Designing a minibinder for the GTE2 bromodomain

How does a small protein cover a surface that is oily in one spot and charged in the next? This site on the bromodomain of Arabidopsis thaliana transcription factor GTE2 mixes tryptophan, leucine, valine and methionine with lysines, aspartates and amides. Covering nonpolar groups generally pays, whereas stripping water from polar ones costs energy unless they receive new partners. Our binder meets this problem with 65 residues and an interface built on two helices.

The target sequence is: KVLKSMMTTCGQILVKLMKHKWSWVFLNPVDVVGLGLHDYHRIVDKPMDLGTVKMNLEKGLYRSPIDFASDVRLTFTNAMSYNPKGQDVYLMAEKLLSQFDVWFNPT

The starting binder is: QTVLEEFEEAMREQKPMFTRYLLRREARSAGRPEGSPAEAADLERRIDAFFQRNLDQFIRFLASQ

Here is the predicted structure of the unmutated complex.
């Protein structure tokens, strides 16, 4: 009912986010080995990405919009924790997090 | 301009800076100002593959909409 409608809205927000031109770095789990990020798992406790969020949402694994939003925000805060402030990936994550909050917070 | 074209353009614009950043990080991890030419070429190949995989994934995402 209301919860189902709210989760449908979450899915719509996720689609808008994934269509953003800067989403490309966040669509899949970070390729730690391929990109040579030897310290990634020391700095990032719980890896997350928008592709995983989409899969979890489709499988009904989020009990509420709050749980969904937590993983979306984690995707971007992980990137801001790992990358130096001012680096391109940091700035992209910061922008997308801000945009997500604009879309999600009325929910 | 289509969503795909905007996405491709953004990746193309950002790839050189992303590549330089990772190359510098790899060289610092190896303990020298610049990595060996072979190590740099190998990392560049992996970065190219990374960009292509993300483009392919985006195309698949659009097709699923």
């Amino acid at each position: 009912k209301v919860l189902k409608s709210m989760m449908t809205t979450c899915g719509q927000i996720l689609v808008k986010l994934m269509k953003h031109k800067w989403s490309w770095v966040f669509l899949n789990p970070v390729d730690v080995v391929g990109l040579g990020l030897h310290d990634y798992h020391r700095i990032v406790d719980k890896p997350m990405d928008l592709g995983t969020v989409k899969m979890n949402l489709e499988k009904g694994l989020y009990r509420s919009p709050i749980d969904f939003a937590s993983d979306v925000r984690l995707t971007f805060t992980n990137a801001m924790s790992y990358n130096p402030k001012g680096q391109d990936v940091y700035l992209m994550a910061e922008k997308l997090l801000s945009q997500f909050d604009v879309w999600f917070n009325p929910t | 301009q289509t969503v795909l074209e905007e996405f491709e353009e953004a990746m193309r614009e950002q790839k050189p800076m992303f590549t330089r950043y990772l190359l510098r990080r790899e060289a610092r991890s190896a303990g020298r100002p610049e990595g060996s030419p072979a190590e740099a070429a190998d990392l560049e190949r992996r970065i190219d593959a990374f960009f292509q995989r993300n483009l392919d994934q985006f195309i698949r995402f659009l097709a699923s909409q």

Every structure and binding outcome here is computed, and none is measured. Each trial mutates the best design so far, called the baseline, and is compared with it.

What happens with N54M, when the binder's N54, on helix 2, only grazes the target's W24, V25, L27 and N28? The variant is predicted to bind better and becomes the baseline. Methionine settles against target N28, which suggests that a longer, flexible side chain spans a gap that asparagine leaves open.

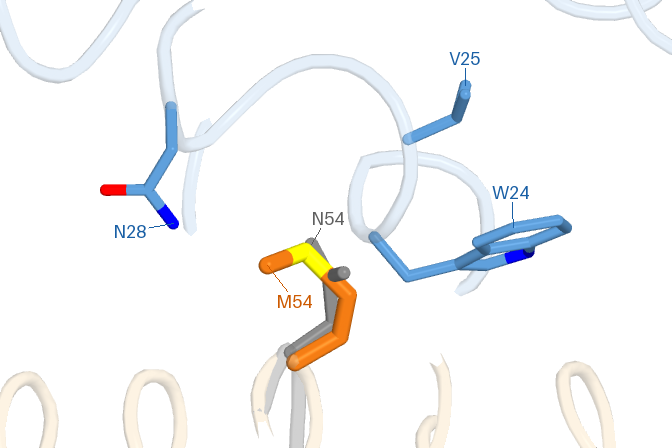
N54M near target W24, V25 and N28, with the old side chain in gray, the new one in orange and target residues in blue. Here and below, any dashes link polar atoms that lie close in one sampled model; the discussion ignores those that don't recur across predictions.

On helix 1, the binder's V3 rests against target K19 and its M11 against target W24. How do V3Y and M11V fare together? They underperform in silico and are dropped. Each new side chain keeps its partner, but binder F7 leaves target K21 and binder Q14 loses its hydrogen bond to target W24. The helix may sit less well, though either mutation could be responsible.

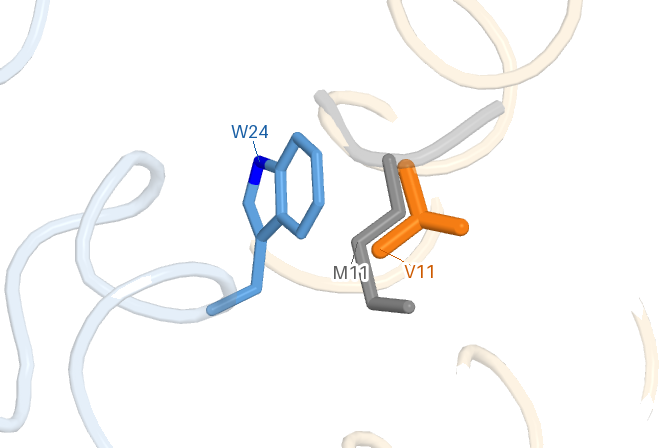
M11V beside target W24.

The binder's F61 lies across the target's V15, M18, K19 and K54. What does F61L do to this end of helix 2? It is computed to be unfavorable, so phenylalanine stays. Leucine still reaches target M18 and K54 but gives up V15 and K19. Being hydrophobic is apparently not enough, and the patch seems to need the breadth of a ring.

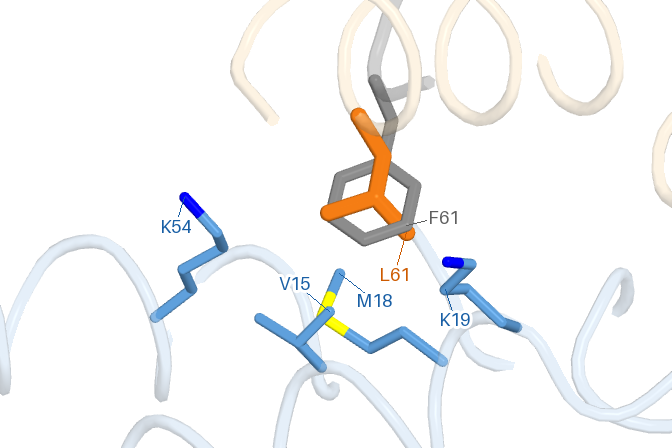
F61L among target V15, M18, K19 and K54.

What about E6M, which removes a negative charge from a binder position that only brushes target K21? The mutation is predicted to be deleterious and is not kept. Methionine makes no firmer contact, and the binder's neighboring F7 loses its hold on that lysine. Glutamate may supply a useful attraction even without close contact.

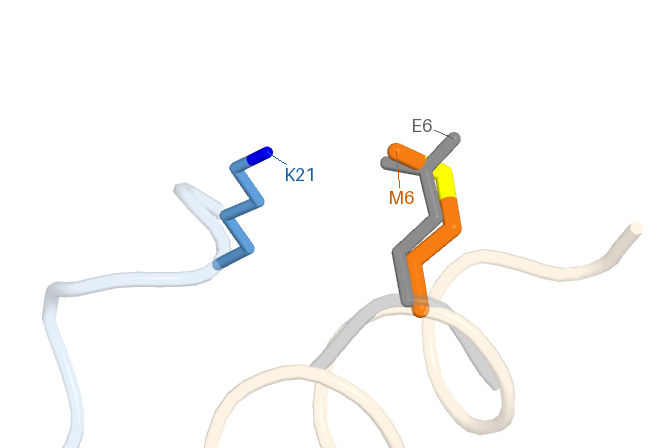
E6M beside target K21.

The baseline's M54 leans on target N28. How does the site respond to M54F? Binding is predicted to be far worse, and methionine remains. The binder can no longer be placed reliably, so there are no new contacts to read. A rigid, bulky ring plausibly cannot fit where a flexible chain can.

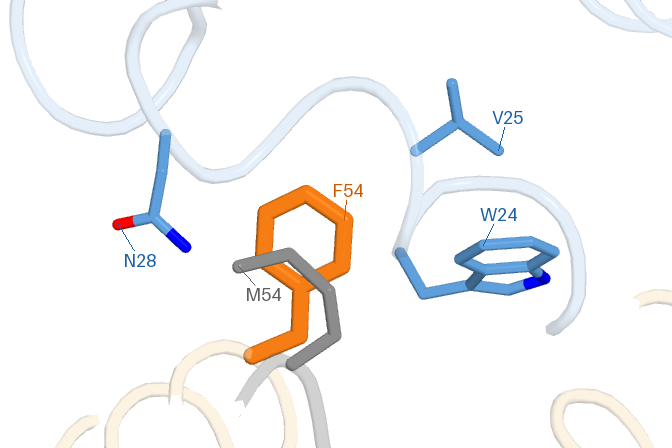
M54F near target W24, V25 and N28.

Back on helix 1, binder M17 makes only glancing contact with target D88. What follows from M17R? This variant outperforms the baseline in silico and replaces it. Arginine forms a salt bridge with the aspartate, and binder Q14 also moves against it. The charge pairing probably outweighs the accompanying losses, namely the hydrogen bond from binder Q14 to target W24 and the contact of binder Y21 with target P84.

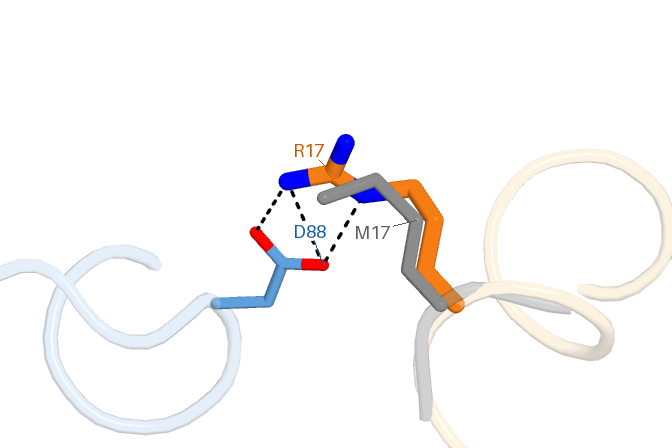
M17R beside target D88.

The binder's F50 sits against the target's W24 and L35. What would you expect of F50E? It is computed to be strongly unfavorable and is discarded. Glutamate keeps touching target L35 but loses W24 and brings its negative charge close to D31. Binder F18 also parts from target W24. Lost nonpolar cover and charge repulsion likely compound each other.

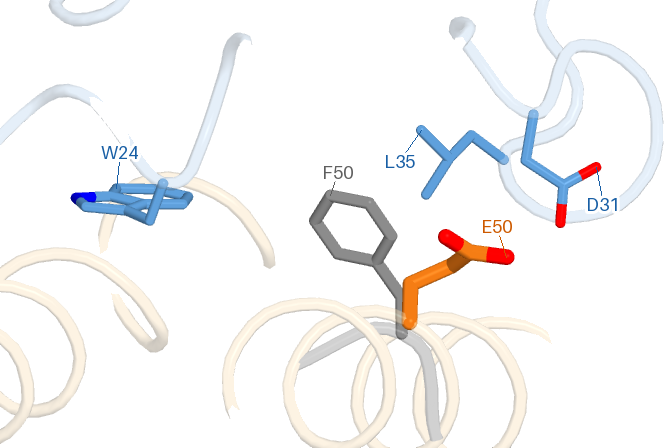
F50E among target W24, D31 and L35.

Target L35 is also the partner of the binder's L22. Where does L22E leave the design? It is predicted to bind much worse, so leucine is retained. No dependable arrangement of the complex emerges. We can only infer that a carboxylate, which is costly to pull out of water, makes a poor neighbor for the target's leucine.

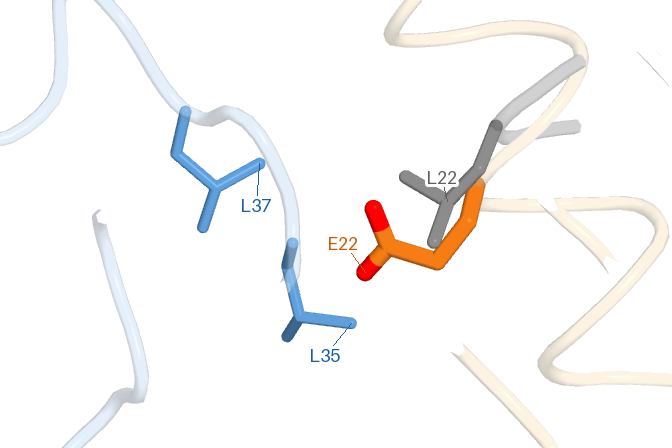
L22E near target L35 and L37.

In the current baseline, M54 touches both W24 and N28 of the target. What does M54Q change, with similar length but an amide at the tip? The mutation is predicted to be beneficial, and Q54 is carried forward. Glutamine hydrogen-bonds to the backbone of target W24 and to N28. It seems to combine the reach of methionine with polar chemistry that the shorter asparagine could not bring close enough.

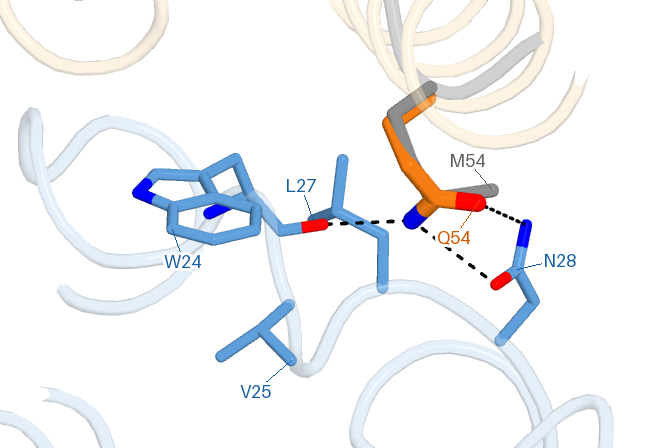
M54Q near target W24, V25, L27 and N28.

Binder F51 is another neighbor of target W24. Does F51M make a difference? It is predicted to be neutral, and the baseline keeps phenylalanine. Methionine maintains the tryptophan contact while others shift, with binder Y21 gaining a hydrogen bond to target N83 and binder F50 slipping off target W24. A sizable nonpolar side chain appears to serve here with or without a ring.

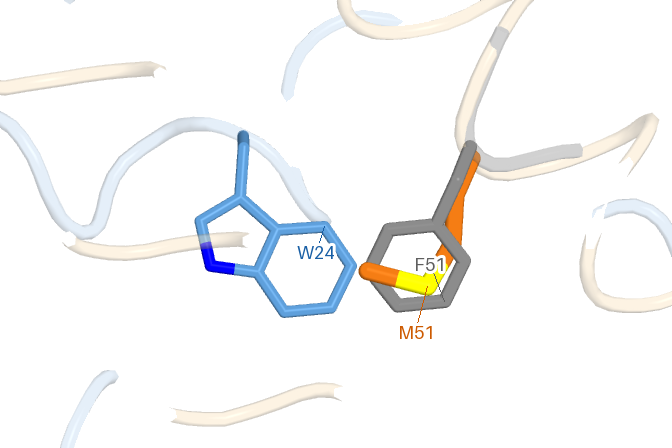
F51M beside target W24.

The binder's R25 forms a salt bridge with target D39 and lies against target Y82, to which it also hydrogen-bonds. Its Q54 bonds to target N28 and the W24 backbone. What comes of combining R25A with Q54F? The pair underperforms badly in silico and is set aside. No trustworthy binding mode remains. Alanine cannot make arginine's bonds, but phenylalanine at binder position 54 is already damaging alone, so this trial cannot tell us what R25 is worth.

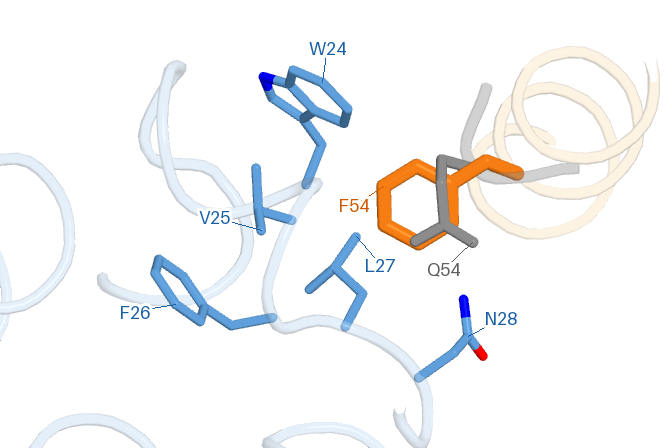
Q54F near target W24, V25, F26, L27 and N28.

Suppose hydroxyl groups are added to binder A10, which contacts target K21, and binder F51, which contacts target W24. How do A10S and F51Y perform? Together they are computed to be unfavorable, and neither is kept. Both contacts persist, and serine even hydrogen-bonds to the backbone of target K21, but binder F7 loses that lysine and binder L43 loses target L35. Burying a hydroxyl may cost more than it returns, although the two mutations cannot be judged separately.

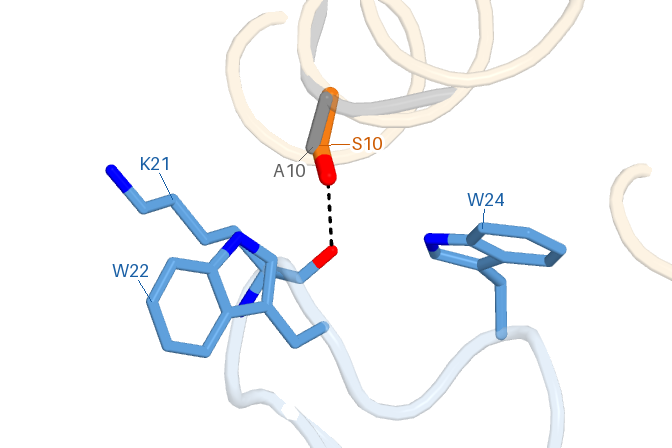
A10S near target K21, W22 and W24.

Binder R20, on helix 1, has no consistent partner on the target. What is the effect of R20A? Predicted binding is essentially unchanged, and the baseline stands. Alanine finds no partner either, which fits a position that contributes little to the interface.

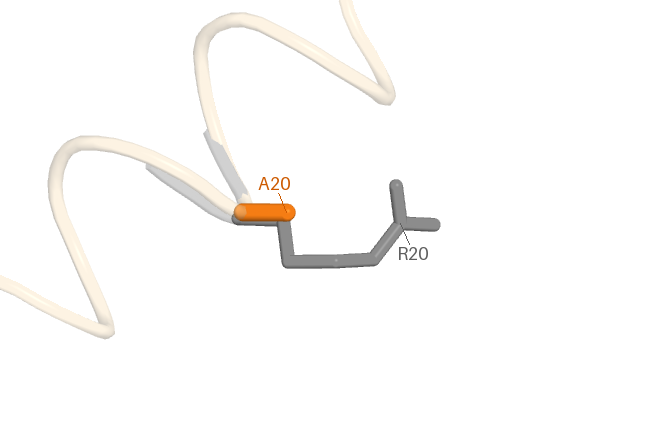
R20A, with no target residue close enough to be drawn.

Near the end of helix 2, binder L62 lies along target K19. How is L62R received there? It is predicted to be severely deleterious, so leucine stays. Arginine puts a positive charge close to the lysine's own. Lysine offers a hydrocarbon stem as well as a charged tip, and the mutation probably exchanges comfortable packing for repulsion.

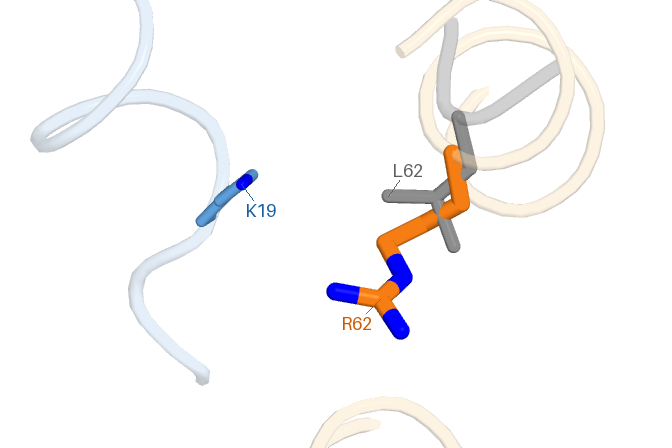
L62R beside target K19.

The binder's G35 is in a loop with no lasting target contact, while its F58, on helix 2, touches target K19 and L27. What do G35L and F58A do together? The double mutant is predicted to bind better, and both mutations enter the baseline. The new leucine does not engage the target, and the alanine scarcely reaches target L27. Elsewhere, binder F7 trades target L27 for K19 and H20, binder Y21 regains target P84, and binder F18 leaves target W24. Removing the ring might let the helices settle differently, but the contacts give no clear explanation, and neither mutation can claim the credit alone.

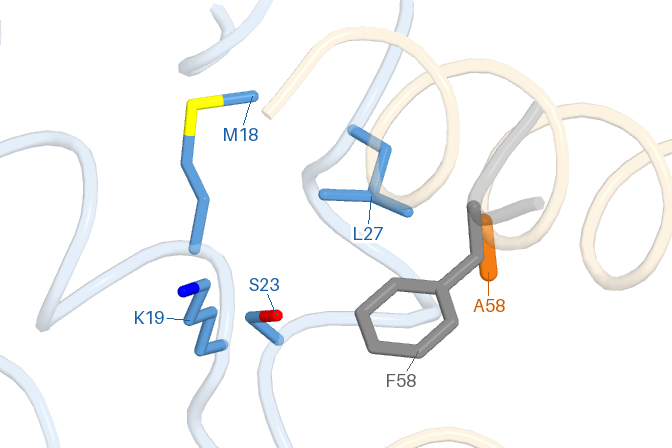
F58A near target M18, K19, S23 and L27.

Binder F61 still spans the target's V15, M18, K19 and K54. With lysines in that patch, how does the polar mutation F61Q compare? It underperforms in silico and is not adopted. Glutamine touches target M18 and hydrogen-bonds to target K54, and binder S64 bonds to that lysine too. Like leucine, however, glutamine misses target V15 and K19, and the new bonds apparently do not repay the lost coverage.

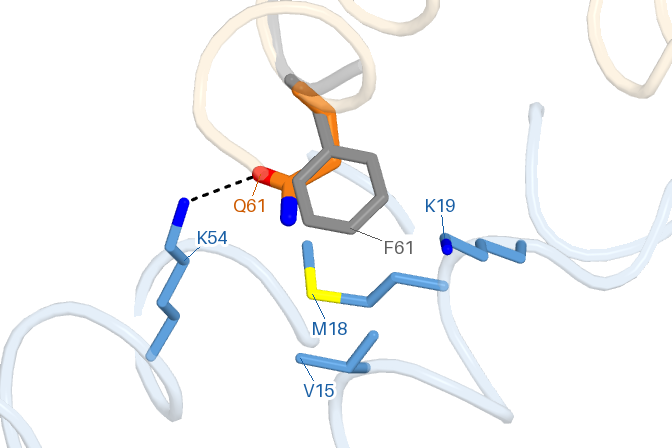
F61Q among target V15, M18, K19 and K54.

The binder's Q54 now rests on target W24 while bonding to its backbone and to target N28. What happens with Q54T, another polar side chain? The change is computed to be unfavorable, leaving glutamine in place. Threonine keeps the tryptophan contact but forms neither hydrogen bond, though binder Q57 picks up a bond to target N28. As with asparagine, the likely shortcoming is reach.

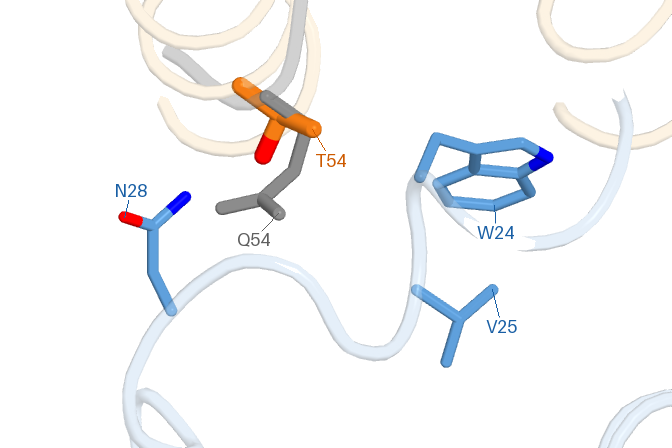
Q54T near target W24, V25 and N28.

In this baseline, F50 contacts the target's W24, D31 and L35. What do you make of F50I, which keeps the position nonpolar? The variant is predicted to bind worse, and phenylalanine is kept. Isoleucine touches target D31, G34 and L35 but not W24, which also loses its hydrogen bond with binder Q14. Glutamate misses the same tryptophan, suggesting that the ring matters because it bridges target W24 and L35.

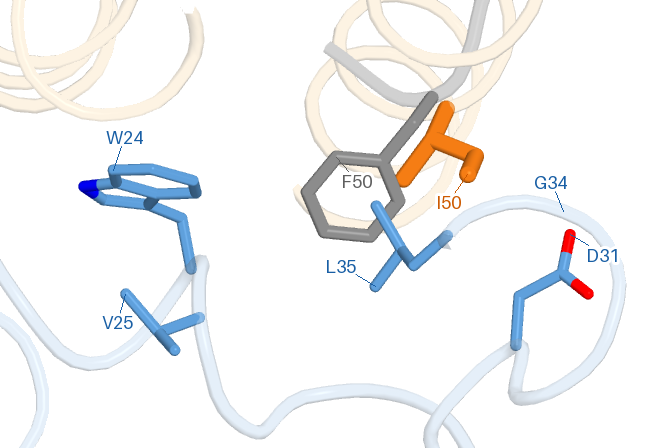
F50I near target W24, V25, D31, G34 and L35.

Binder R46 hydrogen-bonds to the backbone of target G34, a helical turn from where binder F50 meets target W24, D31 and L35. What results from R46W together with F50L? The combination is computed to be highly unfavorable and is rejected. Tryptophan only skims target G34, without the bond, and leucine holds only target L35. Binder E26 also loses a hydrogen bond to target H38. Both mutations remove plausible supports, so the damage cannot be assigned to just one.

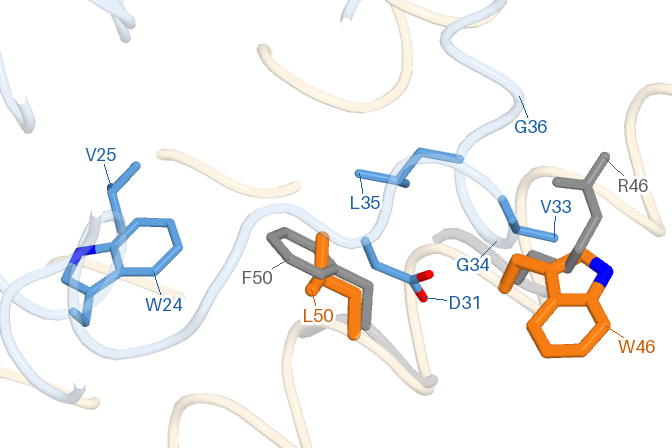
R46W and F50L near target residues including W24, D31, G34 and L35.

The best design overall is therefore the baseline carrying M17R, G35L, N54Q and F58A relative to the start. It is predicted to bind far better than the starting binder, with a confidently modelled interface.

Its sequence is: QTVLEEFEEAMREQKPRFTRYLLRREARSAGRPELSPAEAADLERRIDAFFQRQLDQAIRFLASQ

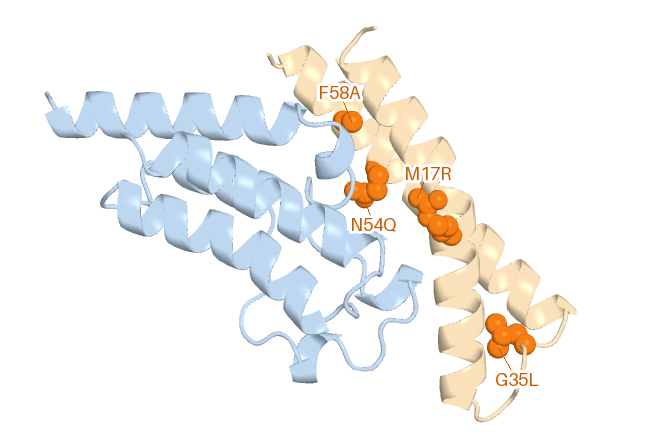
The whole final complex, with the target in pale blue, the binder in pale orange and side chains that differ from the start as orange spheres.

So what does this target want from a binder? The predictions favor broad nonpolar cover around its W24 and L35. Binder F7, M11 and F51 gather at the tryptophan, binder F18 and L22 meet the leucine, and binder F50 links the two. Phenylalanine is the preferred residue among those tried at binder position 50, whereas methionine does about as well at 51. The target's V15, M18, K19 and K54 form another patch, best served by a ring at binder position 61 with leucine beside it at 62. Bulk is not needed everywhere, since the best design has alanine at 58, albeit tested only alongside G35L.

Around these patches, the predictions favor polar side chains long enough to reach a matching partner: arginine at binder position 17 for target D88, and glutamine at 54 for target N28 and the W24 backbone. The model also pairs binder R25 with target D39 and Y82, binder R46 with the target's G34 backbone, and binder R53 with target D31, though no trial isolates these arginines. The predictions disfavor negative charge facing target L35 or D31, positive charge beside target K19, a bulky ring or a short side chain at binder position 54, and hydrogen bonds gained at the expense of broad packing.